# Editing an antibody Fv against an archaeal PaREP1/PaREP8 protein

Target, a PaREP1/PaREP8 family protein from Thermoprotei: MYLRLPPRIKVLEALGAIADGRVSVVGEGRCEVMSSEGDKTYTVVVGGGYAYSDDNGTIHRGYVGYPIIACLMAEGKLPVDKELAEKLRGIPWKRLNERYKRYEEVLHHIYAERVIEKGRAEAYIAEVLREVEKMRLRFRKQV

Starting Fv: VH: QVQLQESGPGLVAPSQSLSITCTVSGFSLRKAFVNWVRQPPGKGLEWLGMILLAGLERYNSALKSRLSISKDNSKSQVFLKMNSLHTDDTARYYCAREKLKYFDYWGQGTTLTVSS VL: DIVLTQSPASLSASVGETVTITCRASGNVKKLLAWYQQKQGKSPQLLVYYASKLADGVPSRFSGSGSGTQYSLKINSLQPEDFGSYYCQHSYSEPWTFGGGTKLEIK

Folding the sequences together gives this model.
């Protein structure tokens, strides 16, 4: 089963995890990704056209969750915009997603609060999603 | 096996600059986080900063204007540079590997004395 | 900056006793708190991470607990090799800070 592309905000959530130092590469195609609240650590396995992560988006929504994207960024398989990453440090993703209920509202809040140029952020998101789409990742739990 | 080893000048005069090298083995520096911590004689530990993935750098704000951390992945080396040294900078300097917000391996440390 | 206050600063105990060292944070550190042991003349060594997880190779007589602003390290049945200094450290926000240390001495 092919994983769908995630909501656009998940790309920034992944970049935020990189900026926060929450992504640890523990083996080839294997990462541990700490949640923004620090209360969960996701296990990620990617390789051979397959991906796994135990985050809610990947498991229950069937899309490429942000931990998978962050792992791919950490392995140099997806681009990292360093200047944008610096502006995404310390975002309380869980709290914001619960407060606003719609991802576009969360994005608007972040762009305003962090003084992020929308055009640059949207161009980066599109670039990452194009690369993820080319990968045609299938969901596979690996042991 | 994971190892970190610091090397530095030992003795430096005030107002000069410090350069300490952390040489690592047993893991890929390209995929790792390395932190710098110092300990003045008979005192506790002070976090100085770190280098993250993608060349991101973080510094203790109290020292940020004087610090620079960089690395050379091909030599498996991380560098700590500090300018405008004071006698208060006398300490043992450690590099440590971080694994998701904690330090799992430490070097032996190298002592820096700042004295006229 | 989050300040970590360790108690006690110094402690004398006999082999076989149980001791508890506390670490109070000036703000919530969300269990992103580690404990290190430093023997005299040596580098620190990790004992506990994420407040309560025991590092590999650390004896089970060590345990960590706590949440929010209050954390502790408990050492059951002290052994001769347990004497030294103990530091807590948070990694919740920058700068990461250490507690002032607790020196554990043989009585």
């Amino acid at each position: 089963m092919y994983l769908r592309l995630p909501p656009r905000i998940k790309v920034l959530e992944a970049l935020g995890a990189i900026a926060d130092g929450r992504v640890s590469v523990v083996g080839e195609g294997r990462c541990e990704v700490m949640s923004s609240e620090g209360d969960k650590t996701y296990t990620v396995v990617v390789g051979g056209g397959y991906a796994y992560s135990d985050d809610n988006g990947t498991i229950h929504r069937g899309y490429v969750g942000y931990p998978i994207i962050a792992c791919l960024m950490a392995e140099g398989k997806l681009p990292v915009d360093k200047e944008l990453a610096e502006k995404l440090r310390g975002i309380p993703w869980k709290r914001l997603n619960e407060r606003y209920k719609r991802y576009e509202e969360v994005l608007h809040h972040i762009y305003a609060e962090r003084v992020i140029e929308k055009g640059r952020a949207e161009a980066y998101i599109a670039e990452v999603l194009r690369e993820v789409e080319k990968m045609r990742l299938r969901f596979r739990k690996q042991v | 096996q994971v190892q970190l080893q610091e090397s530095g000048p030992g003795l430096v005069a005030p107002s000069q600059s410090l350069s300490i090298t952390c040489t690592v083995s047993g893991f890929s520096l390209r995929k790792a986080f390395v932190n710098w911590v110092r300990q003045p004689p008979g005192k506790g530990l002070e976090w100085l900063g770190m280098i993250l993935l993608a060349g991101l750098e973080r510094y203790n704000s109290a020292l940020k204007s004087r610090l620079s951390i960089s690395k050379d992945n091909s030599k498996s080396q991380v560098f700590l540079k500090m300018n405008s040294l004071h006698t208060d900078d006398t300490a043992r300097y450690y590099c440590a590997r971080e694994k998701l917000k904690y330090f799992d391996y430490w070097g032996q440390g190298t002592t820096l004395t700042v004295s006229s | 900056d989050i300040v970590l206050t360790q108690s006690p600063a110094s402690l004398s105990a006999s082999v076989g006793e149980t001791v508890t060292i506390t670490c109070r944070a000036s703000g919530n550190v969300k269990k992103l708190l580690a404990w290190y042991q430093q023997k005299q003349g040596k580098s620190p060594q990790l004992l506990v991470y994420y407040a309560s997880k025991l590092a590999d190779g650390v004896p089970s007589r060590f345990s960590g607990s706590g949440s929010g602003t209050q954390y502790s390290l408990k050492i059951n049945s002290l052994q001769p090799e347990d004497f030294g200094s103990y530091y807590c450290q948070h990694s919740y926000s920058e700068p990461w800070t250490f507690g002032g240390g607790t020196k554990l001495e043989i009585k």

Numbering is sequential along each chain. Binder residues are marked heavy or light, and unmarked residues belong to the target. All structures and binding outcomes here are computed, and none has been measured.

The site has a helical side and a strand side. Heavy CDR-H2 covers the helical side, where nonpolar Ile18, Ala19 and Ala74 lie near charged Lys82 and Glu86, with Val80 and Arg89 in adjoining loops. Heavy CDR-H3 rests on strand residues Val23, Ser24, Glu32 and Met34. The light chain reaches Met34, Glu37 and Arg89.

## Heavy Leu56Glu and heavy Leu100Glu

This mutant replaces two leucines with glutamate. Heavy Leu56 in CDR-H2 touches Ile18, Lys82 and Glu86, while heavy Leu100 in CDR-H3 lies across Arg22, Val23, Ser24, Glu32 and Met34. Predicted affinity declines sharply from the start.

The Fv docks differently, leaving heavy Glu56 without a stable partner and heavy Glu100 against Arg114, near the like-charged Glu113. Burying carboxylates where leucines sat is probably costly, though neither edit is tested alone.

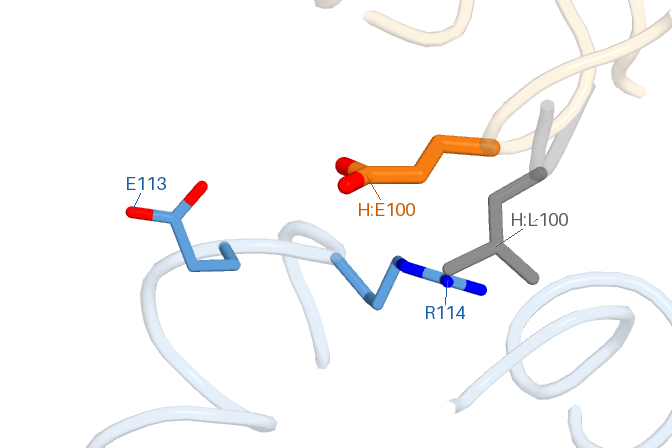
Heavy Leu100Glu near Glu113 and Arg114, with the old binder laid onto the new pose, the old side chain gray, the new one orange and target residues blue. Each close-up shows one of several predicted models, with close polar atoms joined by dashes; the discussion ignores those that don't recur across predictions.

## Heavy Arg58Tyr

Heavy Arg58 in CDR-H2 forms a salt bridge with Glu86, hydrogen-bonds to the Ala19 backbone and leans on Arg89 despite their shared charge. In the model, tyrosine here appears to impair binding severely.

Heavy Tyr58 keeps the Ala19 bond and adds one to Arg89, but the salt bridge disappears and heavy Lys101 releases Asp20 and Met34. Pairing with Glu86 seems to matter more than relieving repulsion from Arg89.

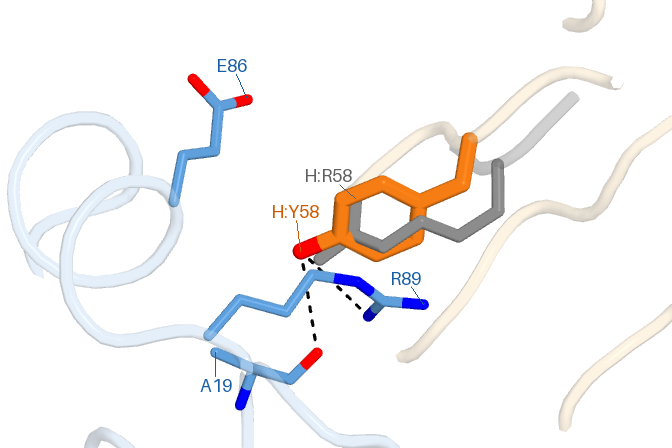
Heavy Arg58Tyr with Ala19, Glu86 and Arg89.

## Heavy Leu52Tyr and heavy Arg58Tyr

The same edit now comes with a tyrosine in place of heavy Leu52, which touches Gly21. In our computational screen, the pair is predicted to weaken binding greatly.

Heavy Tyr52 reaches Ile18 and bonds to the Val23 backbone, while heavy Phe33 leaves Gly21. The new contacts apparently cannot make up for the missing Glu86 salt bridge.

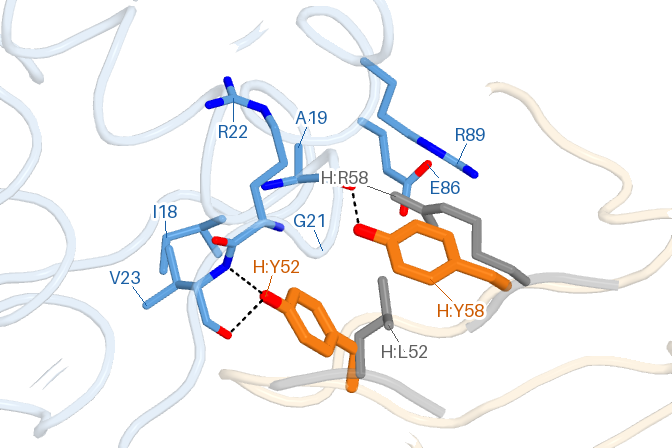
Heavy Leu52Tyr and heavy Arg58Tyr with Ile18, Ala19, Gly21, Val23, Glu86 and Arg89.

## Heavy Leu56Phe

Heavy Leu56, set against Ile18, Lys82 and Glu86, becomes aromatic. For this mutant, computed affinity declines.

The ring gains Ala85 but gives up Ile18, and heavy Ala54 loses Val80. With the rest of the loop unchanged, the larger side chain may sit too far from these nonpolar residues.

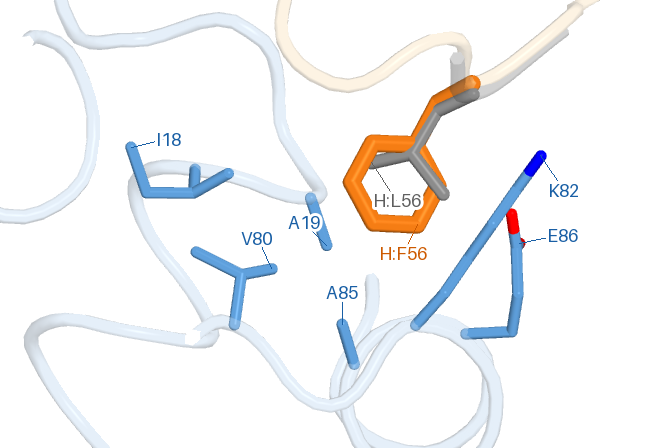
Heavy Leu56Phe among Ile18, Val80, Lys82, Ala85 and Glu86.

## Light Tyr50Glu

Light Tyr50 in CDR-L2 rests on Met34. Modelled as glutamate, it appears to impair binding badly.

No reliable docking emerges, so new contacts cannot be read. A carboxylate is probably a poor substitute for a ring beside methionine.

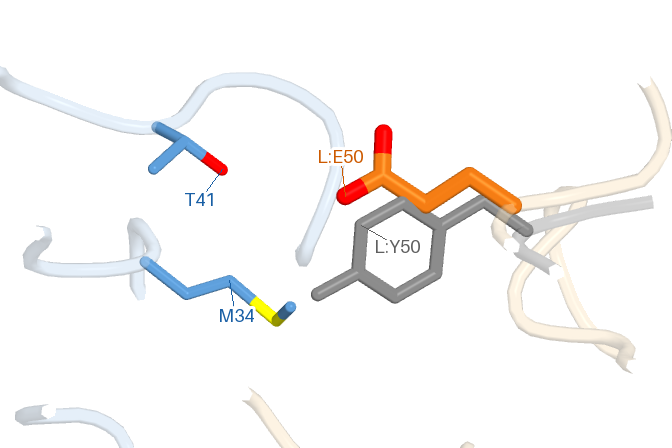
Light Tyr50Glu with Met34 and Thr41.

## Heavy Gly55Tyr and light Lys30His

Tyrosine replaces heavy Gly55, whose backbone bonds to Lys82, and histidine replaces light Lys30 of CDR-L1, which pairs with Glu37 near Arg95. Our screen predicts much weaker binding.

The placement of the Fv becomes uncertain. Either a bulky ring in CDR-H2 or the loss of lysine's charge could be responsible.

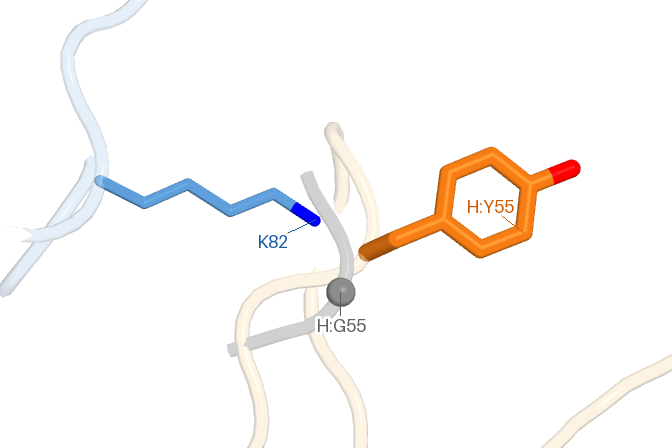
Heavy Gly55Tyr beside Lys82.

## Heavy Leu56Tyr and light Tyr50Ala

Tyrosine takes the place of heavy Leu56 against Ile18, Lys82 and Glu86, while light Tyr50, over Met34, shrinks to alanine. Predicted affinity falls steeply.

The model again finds no dependable arrangement. Uncovering Met34 would fit the light Tyr50Glu result, but the heavy edit may also contribute.

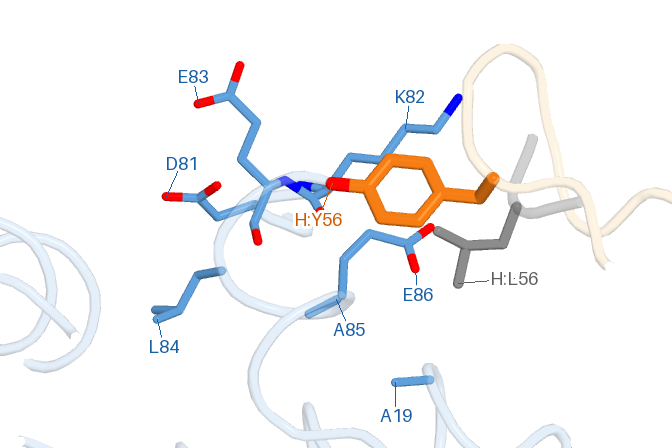
Heavy Leu56Tyr, laid onto the earlier design's pose, near Ala19, Lys82, Ala85 and Glu86.

## Light Leu32Phe

Light Leu32 in CDR-L1 also touches Met34. Enlarging it to phenylalanine appears to impair modelled binding severely.

There is no trustworthy complex to inspect. Both side chains are nonpolar, so size or shape is the likelier problem.

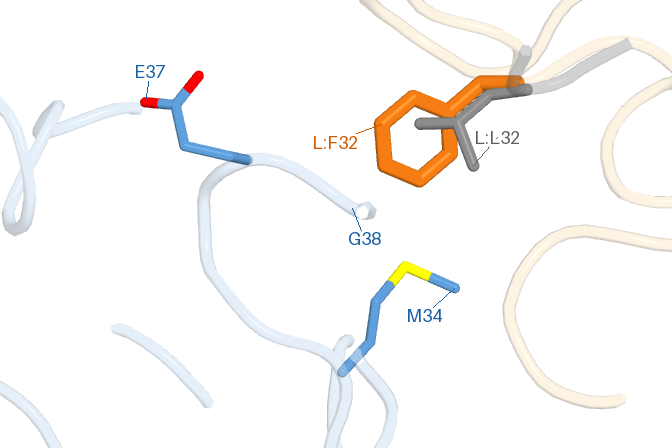
Light Leu32Phe with Met34, Glu37 and Gly38.

## Heavy Gly55Glu and heavy Leu56Phe

The starting Fv is still the best design so far. Glutamate now replaces heavy Gly55, the backbone partner of Lys82, and phenylalanine replaces heavy Leu56 against Ile18, Lys82 and Glu86. In our screen, the pair is predicted to strengthen binding, and both edits are carried forward.

Heavy Glu55 keeps the backbone bond. Heavy Phe56 covers Ile18 and Val80 as well as Lys82, Ala85 and Glu86, although heavy Ala54 again loses Val80. Since phenylalanine alone fares worse, glutamate makes the difference in this setting. It forms no salt bridge, and may instead shape the loop so that the ring seats better.

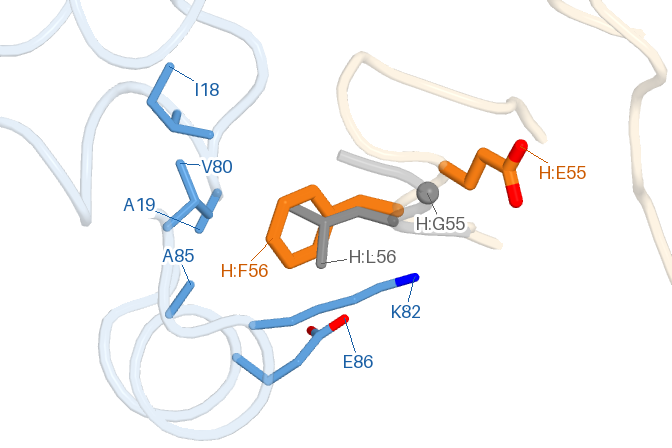
Heavy Gly55Glu and heavy Leu56Phe with Ile18, Val80, Lys82, Ala85 and Glu86.

## Heavy Ala54Phe

In the best design so far, heavy Ala54 only grazes Lys82. Phenylalanine here appears to improve computed binding, and the edit is kept.

The ring meets Ile18, Ala74 and Val80, and its backbone bonds to Lys82. Heavy Phe56 trades Val80 for Ala19. Filling this nonpolar patch seems to outweigh the loss of hydrogen bonds from heavy Arg58 to Ala19 and from heavy Lys101 to Asp20.

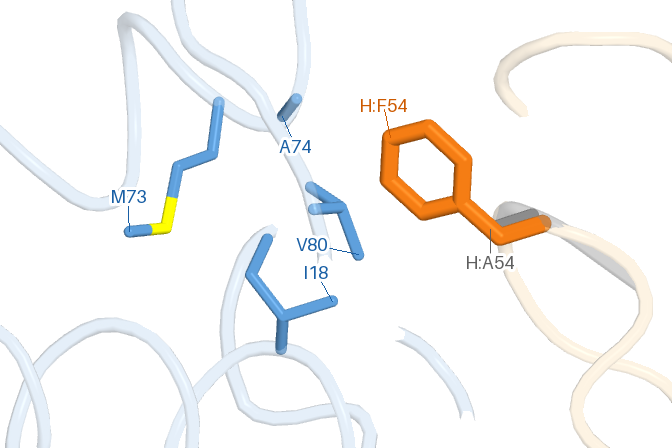
Heavy Ala54Phe with Ile18, Met73, Ala74 and Val80.

## Heavy Ala32Ser

Heavy Ala32 in CDR-H1 has no lasting contact with the target. For the serine mutant, predicted affinity holds about steady, and the edit is not kept.

Serine finds no partner either, which probably explains the indifference.

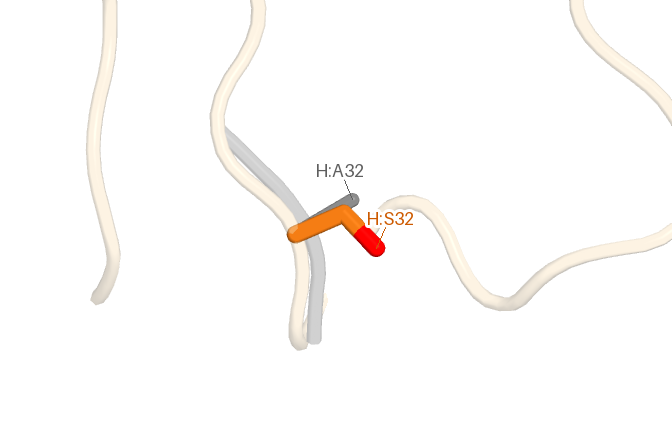
Heavy Ala32Ser, with no target residue close enough to draw.

## Heavy Phe33Ile and heavy Leu53Met

Heavy Phe33 in CDR-H1, touching Gly21, becomes isoleucine, and heavy Leu53 in CDR-H2, touching Ala74, becomes methionine. Together they appear to improve binding in the model, giving a new best design so far.

Heavy Ile33 stays on Gly21, while heavy Met53 spans Ala74 and Val23. The hydrogen bonds to Ala19 and Asp20 return, and heavy Leu100 regains Met34. Methionine's reach and isoleucine's smaller bulk may let the loops settle, but their contributions cannot be separated.

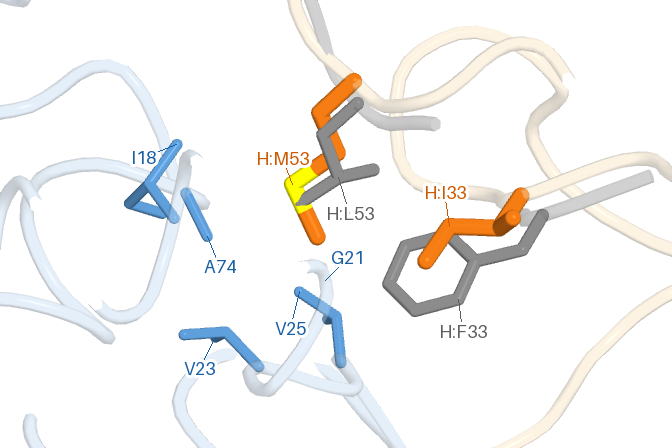
Heavy Phe33Ile and heavy Leu53Met with Ile18, Gly21, Val23, Val25 and Ala74.

## Heavy Phe56Pro

Heavy Phe56 now lies along Lys82, Ala85 and Glu86. Our screen predicts that proline here weakens binding.

Heavy Pro56 retains only Glu86. Heavy Phe54 and heavy Glu55 lose their backbone bonds to Lys82, and heavy Arg58 its bond to Ala19, although CDR-H1 picks up contacts with Glu75. Proline probably distorts the loop while covering less surface.

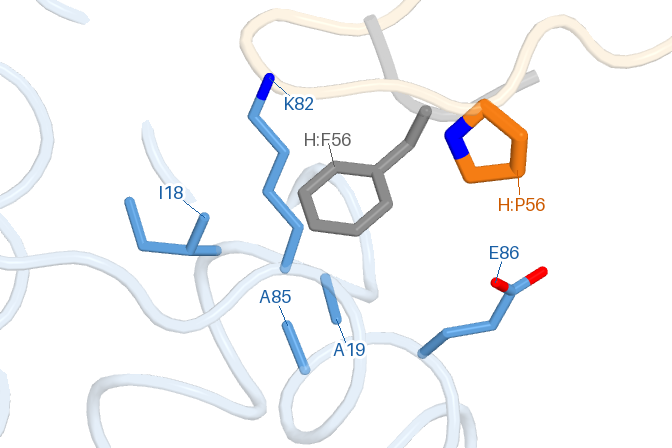
Heavy Phe56Pro with Ile18, Ala19, Lys82, Ala85 and Glu86.

## Heavy Leu52Arg

Heavy Leu52 only brushes the stretch from Ile18 to Gly21. For the arginine mutant, modelled affinity declines.

Heavy Arg52 bonds to the Ala19 backbone and touches Gly21, but heavy Arg58 and heavy Ile33 lose those same contacts, and heavy Met53 leaves Val23. The long side chain seems mainly to displace its neighbours.

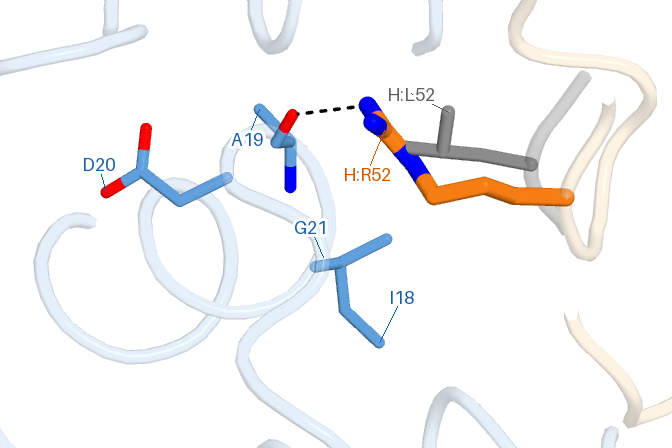
Heavy Leu52Arg with Ile18, Ala19, Asp20 and Gly21.

## Heavy Phe54Glu and heavy Phe56Trp

Glutamate replaces heavy Phe54 on Ile18 and Val80, and tryptophan replaces heavy Phe56 on Lys82, Ala85 and Glu86. The pair appears to impair predicted binding greatly.

Heavy Glu54 keeps Val80 and the Lys82 backbone bond but loses Ile18. Heavy Trp56 spreads onto Ile18, Ala19 and Val80 and leaves Glu86, while heavy Lys101 and light Tyr50 come off Met34. Charge in the nonpolar patch, a shift forced by the larger ring, or both may be responsible.

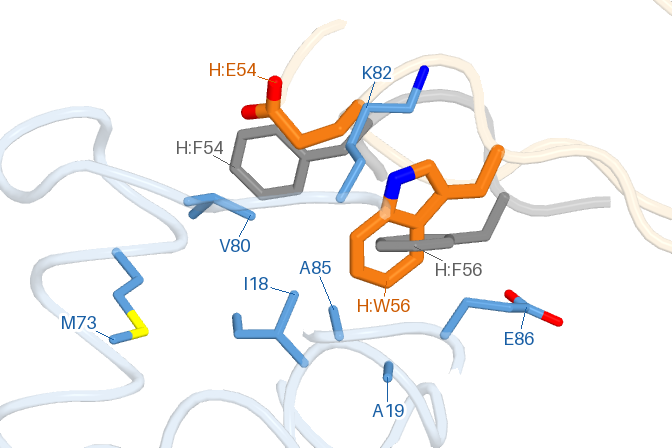
Heavy Phe54Glu and heavy Phe56Trp with Ile18, Ala19, Val80, Lys82, Ala85 and Glu86.

## The resulting design

The best design overall carries the heavy edits Phe33Ile, Leu53Met, Ala54Phe, Gly55Glu and Leu56Phe. It is predicted to bind far better than the start, with a confidently modelled interface.

Final Fv: VH: QVQLQESGPGLVAPSQSLSITCTVSGFSLRKAIVNWVRQPPGKGLEWLGMILMFEFERYNSALKSRLSISKDNSKSQVFLKMNSLHTDDTARYYCAREKLKYFDYWGQGTTLTVSS VL: DIVLTQSPASLSASVGETVTITCRASGNVKKLLAWYQQKQGKSPQLLVYYASKLADGVPSRFSGSGSGTQYSLKINSLQPEDFGSYYCQHSYSEPWTFGGGTKLEIK

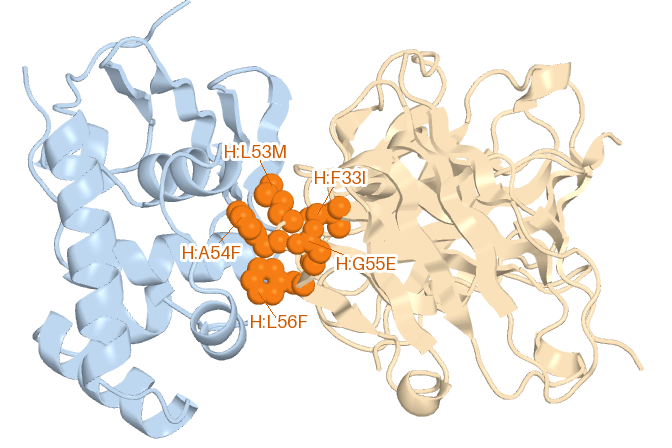
The whole final complex, with the target pale blue, the binder pale orange and side chains that differ from the start as orange spheres.

## What this target wants

The predictions favor nonpolar coverage of the helical side by CDR-H2. That means phenylalanine at heavy 54 against Ile18 and Val80, and another at heavy 56 provided glutamate occupies heavy 55, with the loop backbone bonded to Lys82. Heavy Ile33 and heavy Met53 are favored as a pair over Gly21, Val23 and Ala74.

They also favor keeping heavy Arg58 opposite Glu86, heavy Leu100 on the strands, and light Tyr50 on Met34. The final model has further salt bridges, from heavy Lys31 to Glu75, heavy Lys99 to Glu32 and light Glu94 to Arg89, but no mutant tests them.

The predictions disfavor proline at heavy 56, arginine at heavy 52 and phenylalanine at light 32. Every mutant that puts glutamate in place of a nonpolar or aromatic contact also fares much worse. New hydrogen bonds appear to be a poor trade when they cost a salt bridge or displace a neighbour's contacts.